The starting design is an antibody Fv that sits on an SH3 domain-containing protein from Pleosporales, holding it mainly through the loops CDR-H2, CDR-H3 and CDR-L1. Every structure and binding effect described here is calculated, and none has been observed in an experiment.

The target's sequence is MSNTPRRPRLQPRPIRVKAIHAFSAQRSSELSLSPGDEIVVCEINEIGWTFGRCLANGRSGWFPITYTEDVGVEMTLERL

The starting design's sequences are VH: EVQLVQSGAEVKKPGESLKISCKGSGYTFTNHGIGWVRQMPGKGLEWMGIIYPLASVTRYSPSFQGQVTISADKSISTAYLQWSSLKASDTAMYYCAREENLGRGFGFWGQGTLVTVSS VL: DIVMTQSPDSLAVSLGERATINCKSSQSLFRLVLNKNLLAWYQQKPGQPPKLLIYWASKRASGVPDRFSGSGSGTDFTLTISSLQAEDVAVYYCQQSLKTPFTFGQGTKVEIK

Here is the predicted structure of the unmutated complex.
Amino acid sequence: MSNTPRRPRLQPRPIRVKAIHAFSAQRSSELSLSPGDEIVVCEINEIGWTFGRCLANGRSGWFPITYTEDVGVEMTLERL
Amino acid sequence: EVQLVQSGAEVKKPGESLKISCKGSGYTFTNHGIGWVRQMPGKGLEWMGIIYPLASVTRYSPSFQGQVTISADKSISTAYLQWSSLKASDTAMYYCAREENLGRGFGFWGQGTLVTVSS
Amino acid sequence: DIVMTQSPDSLAVSLGERATINCKSSQSLFRLVLNKNLLAWYQQKPGQPPKLLIYWASKRASGVPDRFSGSGSGTDFTLTISSLQAEDVAVYYCQQSLKTPFTFGQGTKVEIK
């Protein structure tokens, strides 16, 4: 699989959140959280289930957004 | 229709234990946190803590940490607030409230449970 | 903990006049991932549980009359009742829902002058 880098865009990066509660995935579609994990947020549904990728282990899945807080301010000008 | 129905009023003596309940209906219980709020006679609202029933995560206000236990039974859609040893200063109205998702505050409230603790 | 401070503690307003209540938080209430200020306003009448009026600082909850509006961002927020009605006599509370403990303001009692 090719992993050729693109020239960085000047656009804002996707928003990251940090887990503040543990969450154990109960389905293969879910992402387990340990407090302190940082997750790049891709999508949030209307009831607060959130799809994202954990930076520490590269795994992706759904987790509850309420178990997280914003990571310190990034150079992000747009929001999800 | 979403409803939170609390257990009835209690009259207790200092040192007694108590567990009051909040039964949710009309929604998927594990999709929302249930918070507990104290209102002492003639006073404002004090947030005590919350349970997220999905993973049984609890968070307490520092003022209530170690003073009460918040729990839930998902099988009967019920949250609980309990004391192991009541004090006269625990005399108050206690509300449960459902946290709305996405930071929308607390949209549904129980009717309140009056707890009176006197010698 | 995020401290929520309301002003004034009480106010008296003539029927049909504007009532304005301020709420200040000790930290910004903005949640970037949601793009919202996580500030709510509640009304509580004697003998009743609180009722949610406003969430996300400015969004009216279902069934709340148009005379209630919320504004502000960051740390400074305002509830406005554009034309006070007799049934609006109550205590009003702000609350943040950014970080536990989800603290309330001390309340503002609104009365008819």
């Amino acid at each position: 699989m090719s992993n050729t880098p693109r020239r960085p865009r000047l656009q804002p990066r996707p928003i990251r959140v940090k887990a503040i509660h543990a969450f154990s995935a109960q389905r293969s579609s879910e992402l387990s959280l340990s407090p302190g994990d940082e997750i790049v947020v891709c999508e949030i549904n209307e009831i607060g289930w959130t799809f994202g990728r954990c930076l520490a282990n590269g795994r992706s899945g759904w987790f509850p957004i309420t178990y997280t807080e914003d990571v310190g301010v990034e150079m992000t000008l747009e929001r999800l | 229709e979403v409803q939170l129905v609390q257990s009835g009023a209690e009259v207790k003596k200092p040192g007694e234990s108590l567990k009051i309940s909040c039964k949710g209906s009309g929604y998927t219980f594990t999709n929302h946190g249930i918070g507990w709020v104290r209102q002492m006679p003639g006073k404002g609202l004090e947030w005590m803590g919350i349970i997220y029933p999905l993973a049984s995560v609890t968070r307490y206000s520092p003022s209530f940490q170690g003073q009460v236990t918040i729990s839930a039974d998902k099988s009967i859609s019920t949250a609980y607030l309990q004391w192991s040893s009541l004090k006269a200063s625990d005399t108050a109205m206690y509300y449960c409230a459902r946290e709305e998702n996405l930071g929308r505050g607390f949209g549904f409230w129980g009717q309140g449970t009056l707890v009176t603790v006197s010698s | 903990d995020i401290v929520m401070t309301q002003s004034p503690d009480s106010l008296a307003v003539s029927l049909g006049e504007r009532a304005t209540i301020n709420c200040k938080s000790s930290q910004s209430l903005f949640r970037l991932v949601l793009n919202k200020n996580l500030l709510a306003w509640y009304q509580q009448k004697p003998g009743q549980p609180p009722k949610l009026l406003i969430y996300w600082a400015s969004k009216r909850a279902s069934g709340v009359p148009d005379r209630f509006s919320g504004s502000g961002s960051g740390t400074d927020f305002t509830l406005t009742i554009s034309s006070l009605q007799a049934e609006d006599v109550a205590v009003y509370y702000c609350q943040q829902s950014l970080k536990t403990p989800f603290t309330f303001g001390q309340g503002t009692k609104v009365e008819i002058k």

Numbering runs sequentially along each chain. Heavy-chain CDR-H2 rests on the target's His21, Phe23, Trp49 and Tyr67, and CDR-H3 meets target Glu46 and Ile47. Light-chain CDR-L1 reaches target Thr68, Glu69 and Asp70, along with a hydrophobic patch around Ile15. Each mutant is built on and compared with the incumbent, the best design so far.

Is light-chain Arg31Ser, in CDR-L1, likely to hurt the interaction? Yes, it is predicted to hurt badly, and the starting design stays. The arginine hydrogen-bonds to target Thr68, lies against Glu69 and forms a salt bridge with Asp70. With serine, no reliable pose emerges, which suggests that this acidic stretch needs arginine's reach and charged, hydrogen-bonding tip.

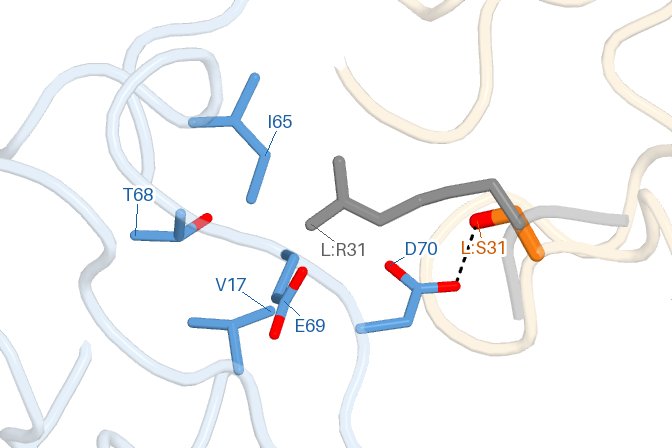
Light-chain Arg31Ser near target Thr68, Glu69 and Asp70, with the old side chain gray, the new one orange and target residues blue. The close-ups each come from a single predicted structure, whose polar contacts are dashed; some don't hold up in repeat predictions, and the text doesn't count them.

Could you tell me whether heavy-chain Ala55Gln, in CDR-H2, improves affinity? Yes, predicted affinity improves, and this mutant becomes the incumbent. Alanine rests on target Tyr67, whereas glutamine reaches Phe23 and Ser24 and hydrogen-bonds to the Ser24 backbone. That bond plausibly outweighs the packing lost by heavy-chain Tyr52 and Leu54.

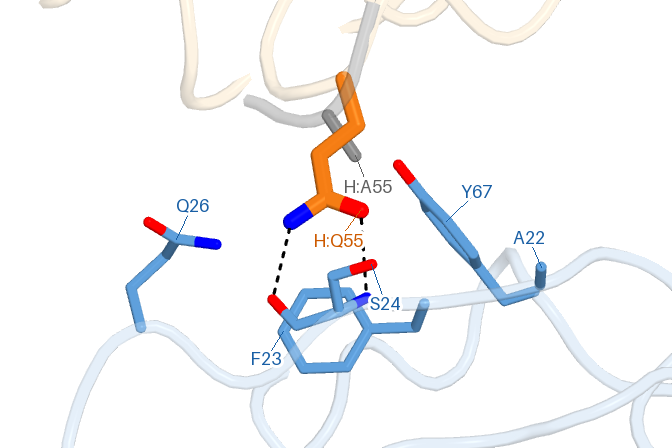
Heavy-chain Ala55Gln beside target Phe23, Ser24 and Tyr67.

Does heavy-chain Asn31Asp, in CDR-H1, reduce affinity? No, computed affinity is about the same, and the incumbent stays. Aspartate settles against target Ile47, which asparagine only grazes, but contacts with target His21 and Ile15 are lost elsewhere.

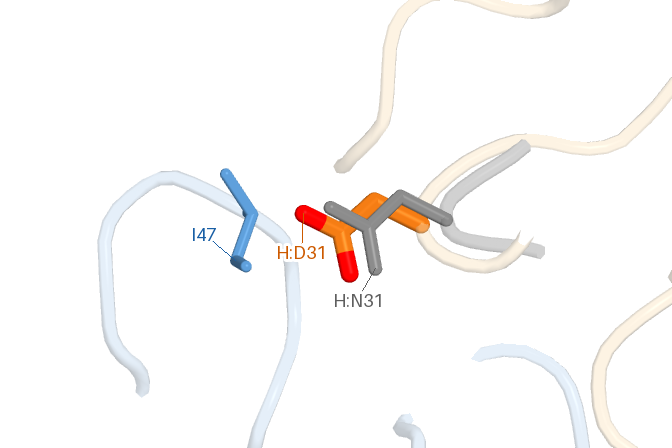
Heavy-chain Asn31Asp beside target Ile47.

Is heavy-chain Gln55Asp/Val57Gly a good idea or a bad one? A bad one: predicted binding drops sharply, and the pair is discarded. The shorter aspartate bonds to the backbone of target Ala22 instead of Ser24, glycine gives up valine's hold on target His21 and Tyr67, and the pose shifts. Either substitution could be responsible.

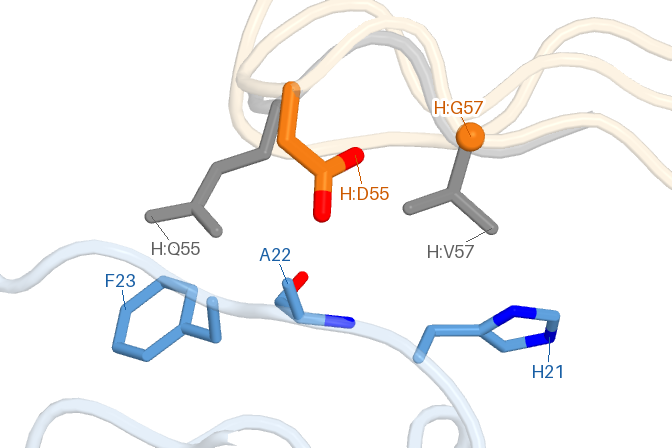
Heavy-chain Gln55Asp/Val57Gly near target His21, Ala22 and Phe23, with the old binder laid onto the new pose.

Would heavy-chain Asn31Arg harm the interaction? No, it is expected to stay much the same, so the incumbent remains. Arginine also leans on target Ile47, while heavy-chain Asn101 loses its bond to that residue's backbone. Since neither charge helps, this position seems to contribute little.

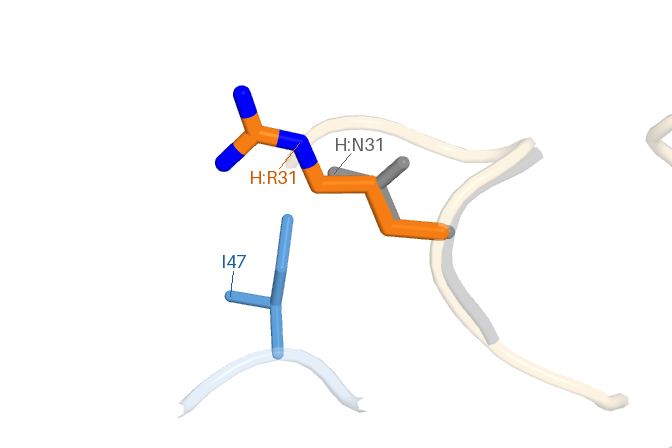
Heavy-chain Asn31Arg beside target Ile47.

Does heavy-chain Arg59Pro with light-chain Phe30Val/Leu32Val/Leu34Pro improve affinity? No, modelled affinity falls steeply, and none is kept. In CDR-H2, proline cannot replace arginine's hydrogen bond to target His21. In CDR-L1, Val32 keeps its contacts with target Ile15 and Asp70, while positions 30 and 34 have little contact before or after. The lost bond or proline's backbone constraints may be to blame.

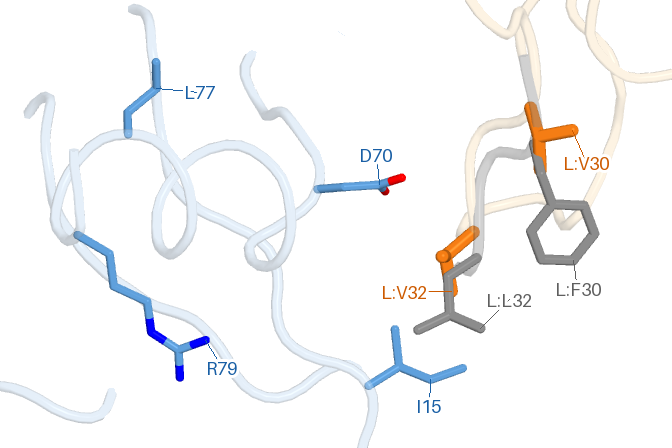
Light-chain Leu32Val and Phe30Val near target Ile15 and Asp70.

Does heavy-chain Val57Pro/Arg59Asn lower affinity? No, it raises predicted affinity, giving a new incumbent. Proline covers target His21 and Tyr67 as valine does, and the compact asparagine preserves the hydrogen bond to His21. Heavy-chain Gln55 gains packing and a backbone bond with target Tyr67, although heavy-chain Asn101 loses its bond to target Ile47. Proline may steady the loop, but the credit belongs to the pair.

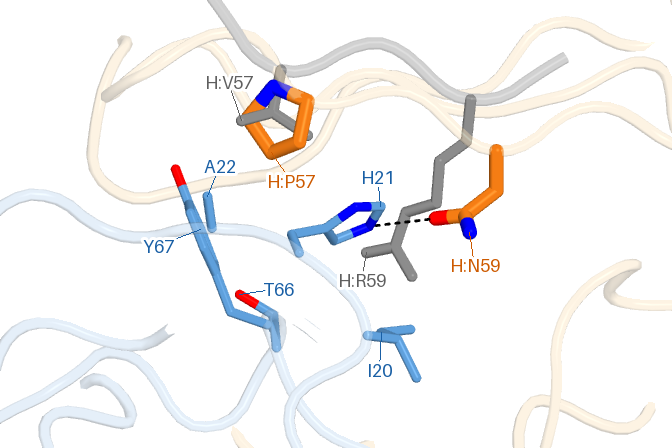
Heavy-chain Val57Pro/Arg59Asn beside target His21 and Tyr67.

Heavy-chain Tyr52Asp with light-chain Arg31Lys: good or bad for binding? Very bad, by prediction, so the incumbent stands. The CDR-H2 tyrosine lies on target Thr66 and Tyr67, the arginine bonds to target Thr68 and Asp70, and without them no dependable pose is found. Aspartate lacks the ring, and lysine keeps the charge without arginine's spread of hydrogen-bond donors. Either loss might suffice.

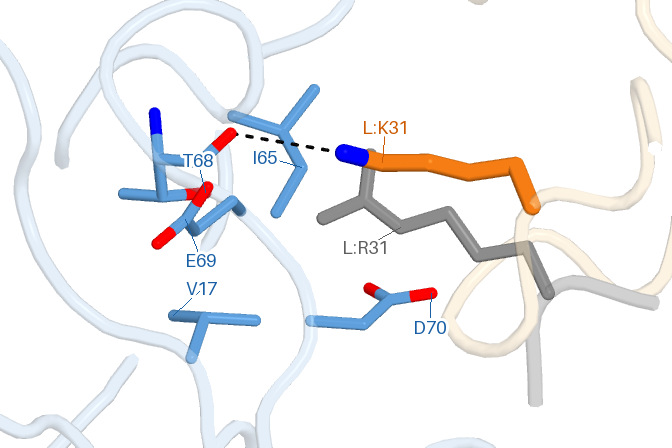
Light-chain Arg31Lys near target Thr68, Glu69 and Asp70.

Is light-chain Val33Ser, in CDR-L1, likely to hurt? No, predicted binding holds steady, and the incumbent is retained. Valine sits against target Ile15, Val17, Val41 and Ile44, whereas serine hydrogen-bonds to Asp70 through both side chain and backbone. The exchange appears roughly even, although heavy-chain Arg104 also loses a salt bridge to target Glu46.

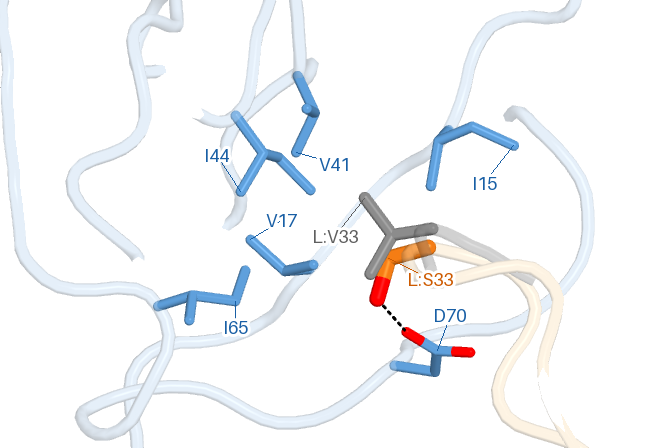
Light-chain Val33Ser with target Ile15, Val17, Val41, Ile44 and Asp70.

Could you say whether heavy-chain Gln55Trp with light-chain Gln27Tyr improves affinity? No, computed affinity drops a long way, and both are rejected. Tryptophan lies against target Phe23, Trp49, Pro64 and Tyr67, but glutamine's hydrogen bonds vanish and the pose moves. Light-chain position 27 makes no lasting contact either way, so the tryptophan is the likelier cause.

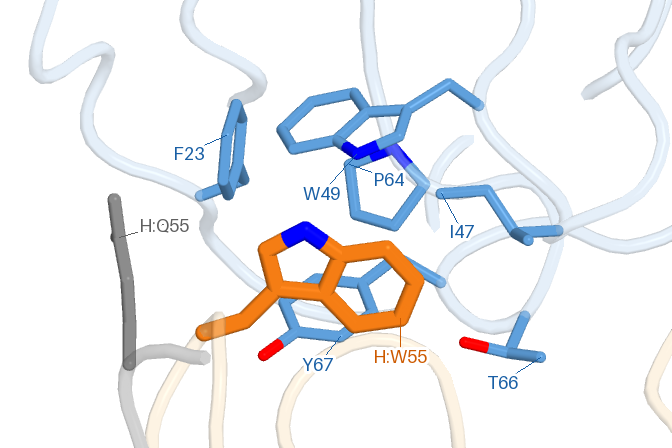
Heavy-chain Gln55Trp among target Phe23, Trp49, Pro64 and Tyr67, with the old binder laid onto the new pose.

Does heavy-chain Tyr52Trp/Pro57Val reduce affinity? Yes, predicted affinity is lower, and the incumbent stays. Both positions keep their partners, but heavy-chain Gln55 lets go of target Tyr67 and heavy-chain Asn59 loses its bond to target His21. A larger ring or a looser backbone may unsettle these neighbors.

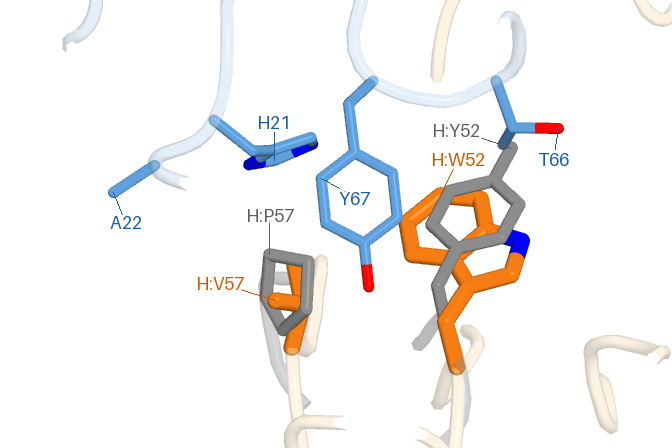
Heavy-chain Tyr52Trp/Pro57Val beside target His21, Thr66 and Tyr67.

Is heavy-chain Leu54Trp, in CDR-H2, a good idea? No, modelled binding weakens, so leucine stays. Leucine sits against target Trp49, while tryptophan only brushes Phe23, Trp49 and Tyr67. The larger side chain apparently fails to seat on this aromatic surface.

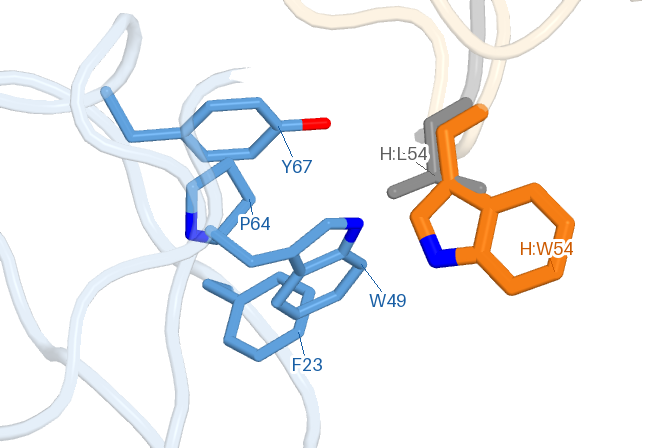
Heavy-chain Leu54Trp near target Phe23, Trp49 and Tyr67.

Would heavy-chain Leu54Phe/Glu99Tyr with light-chain Ser28Asp/Leu32Glu damage the interaction? Yes, a large loss is predicted, and none is carried forward. Heavy-chain Phe54 adds contact with target Phe23, and Tyr99, in CDR-H3, settles on target Thr66. Light-chain Glu32 forms a salt bridge with target Arg13, while Asp28 stays clear. These gains do not explain the result, but the pose shifts, and heavy-chain Gln55 and Arg104 lose contacts.

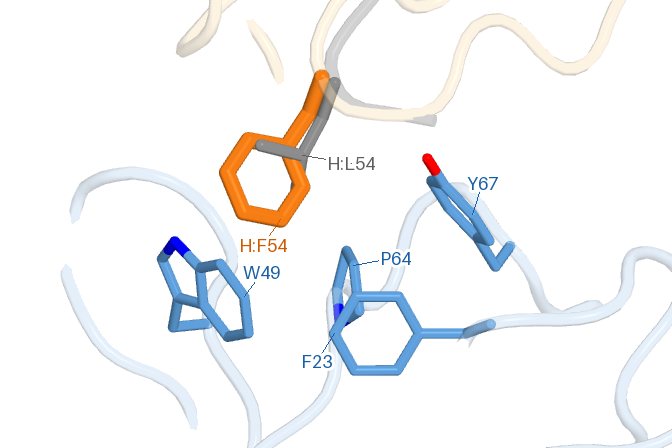
Heavy-chain Leu54Phe near target Phe23 and Trp49.

Does heavy-chain Leu54Tyr/Gln55Tyr with light-chain Leu32His/Val33Met improve affinity? No, expected affinity falls sharply, leaving the incumbent in place. Heavy-chain Tyr54 bonds to target Arg27, and Tyr55 gives up target Ser24 for a backbone bond to Gln26. Light-chain His32 leaves target Ile15 for Asp70, while Met33 stays on the hydrophobic patch. The pose shifts and heavy-chain Pro57 and Asn59 release target His21, perhaps because the two rings crowd CDR-H2.

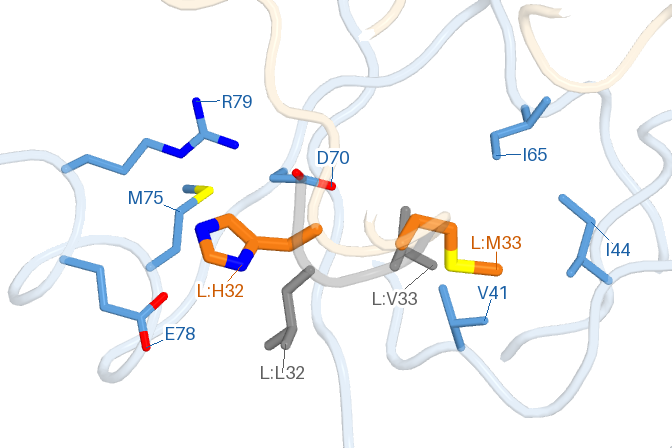
Light-chain Val33Met and Leu32His near target Val41, Ile44, Ile65 and Asp70.

Does heavy-chain Leu54Gln/Leu102Val with light-chain Val33Asn/Lys99Trp reduce affinity? Yes, the prediction is much worse, and all are dropped. In the incumbent, heavy-chain Leu54 and Leu102 rest on target Trp49 and Glu46, light-chain Val33 covers the hydrophobic patch, and light-chain Lys99, in CDR-L3, grazes target Glu69. The mutant has no trustworthy pose, so the cause cannot be traced.

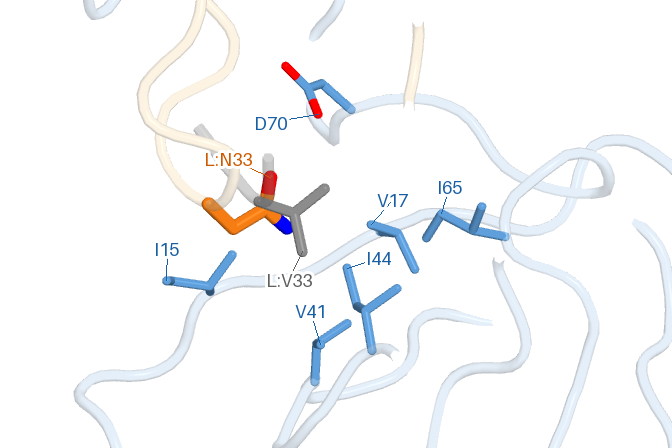
Light-chain Val33Asn near target Ile15, Val17, Val41 and Ile44, with the mutant laid onto the earlier design's pose.

Heavy-chain Glu99Leu/Gly103Phe with light-chain Val33Ser/Lys59Thr: good idea or bad? A good one: predicted affinity rises, and this mutant becomes the incumbent. In CDR-H3, Phe103 lays a ring on target Ile65 and Thr66 where glycine has no steady contact, while Leu99, like glutamate, only skims Thr66. Light-chain Ser33 again bonds to target Asp70, and Thr59, in CDR-L2, stays away from the target. Heavy-chain Gln55 loses its packing on target Tyr67, and Arg104 its salt bridge. As the serine alone is neutral, the new ring is a plausible contributor, though it is never tested separately.

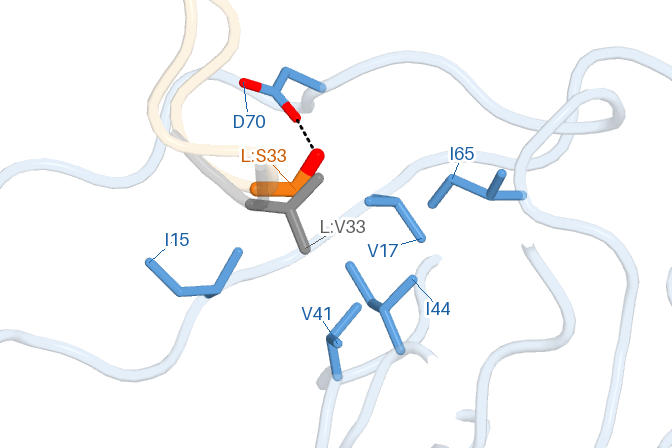
Light-chain Val33Ser with target Ile15, Val17, Val41, Ile44 and Asp70.

This mutant is the best design overall, predicted to bind far better than the start and with a confidently modelled interface. It carries heavy-chain Ala55Gln/Val57Pro/Arg59Asn/Glu99Leu/Gly103Phe and light-chain Val33Ser/Lys59Thr.

Its sequences are VH: EVQLVQSGAEVKKPGESLKISCKGSGYTFTNHGIGWVRQMPGKGLEWMGIIYPLQSPTNYSPSFQGQVTISADKSISTAYLQWSSLKASDTAMYYCARLENLFRGFGFWGQGTLVTVSS VL: DIVMTQSPDSLAVSLGERATINCKSSQSLFRLSLNKNLLAWYQQKPGQPPKLLIYWASTRASGVPDRFSGSGSGTDFTLTISSLQAEDVAVYYCQQSLKTPFTFGQGTKVEIK

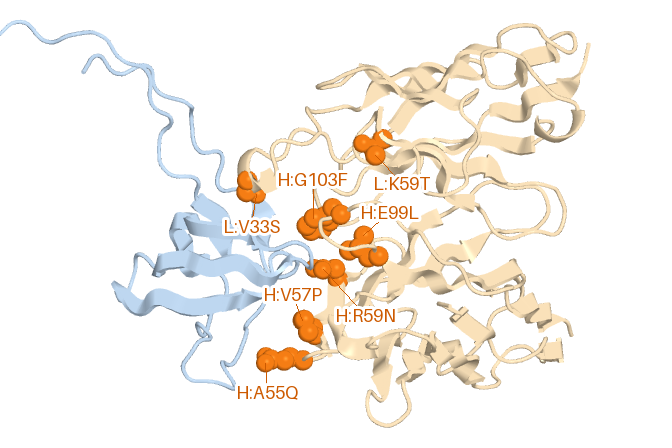
The whole final complex, with the target pale blue, the binder pale orange and side chains that differ from the start as orange spheres.

Against the target's Thr68 to Asp70 stretch, the predictions favor arginine at light-chain 31. Beside it, light-chain Leu32 covers target Ile15, and position 33 accepts either valine for the hydrophobic patch or serine for target Asp70.

On the target's aromatic face, they favor a closely fitted heavy-chain CDR-H2: Tyr52 on target Tyr67, Leu54 on Trp49, Gln55 bonding to the Ser24 backbone, and Pro57 with Asn59 at His21. The favored CDR-H3 keeps contact with target Glu46 and Ile47 and adds a hydrophobic ring at heavy-chain 103 over target Ile65 and Thr66.

The predictions discourage replacing light-chain Arg31 or putting aromatic rings at heavy-chain 54 and 55, though most of that evidence comes from combined substitutions. They show no benefit from a charge at heavy-chain 31, and new contacts never pay off here when the pose shifts with them.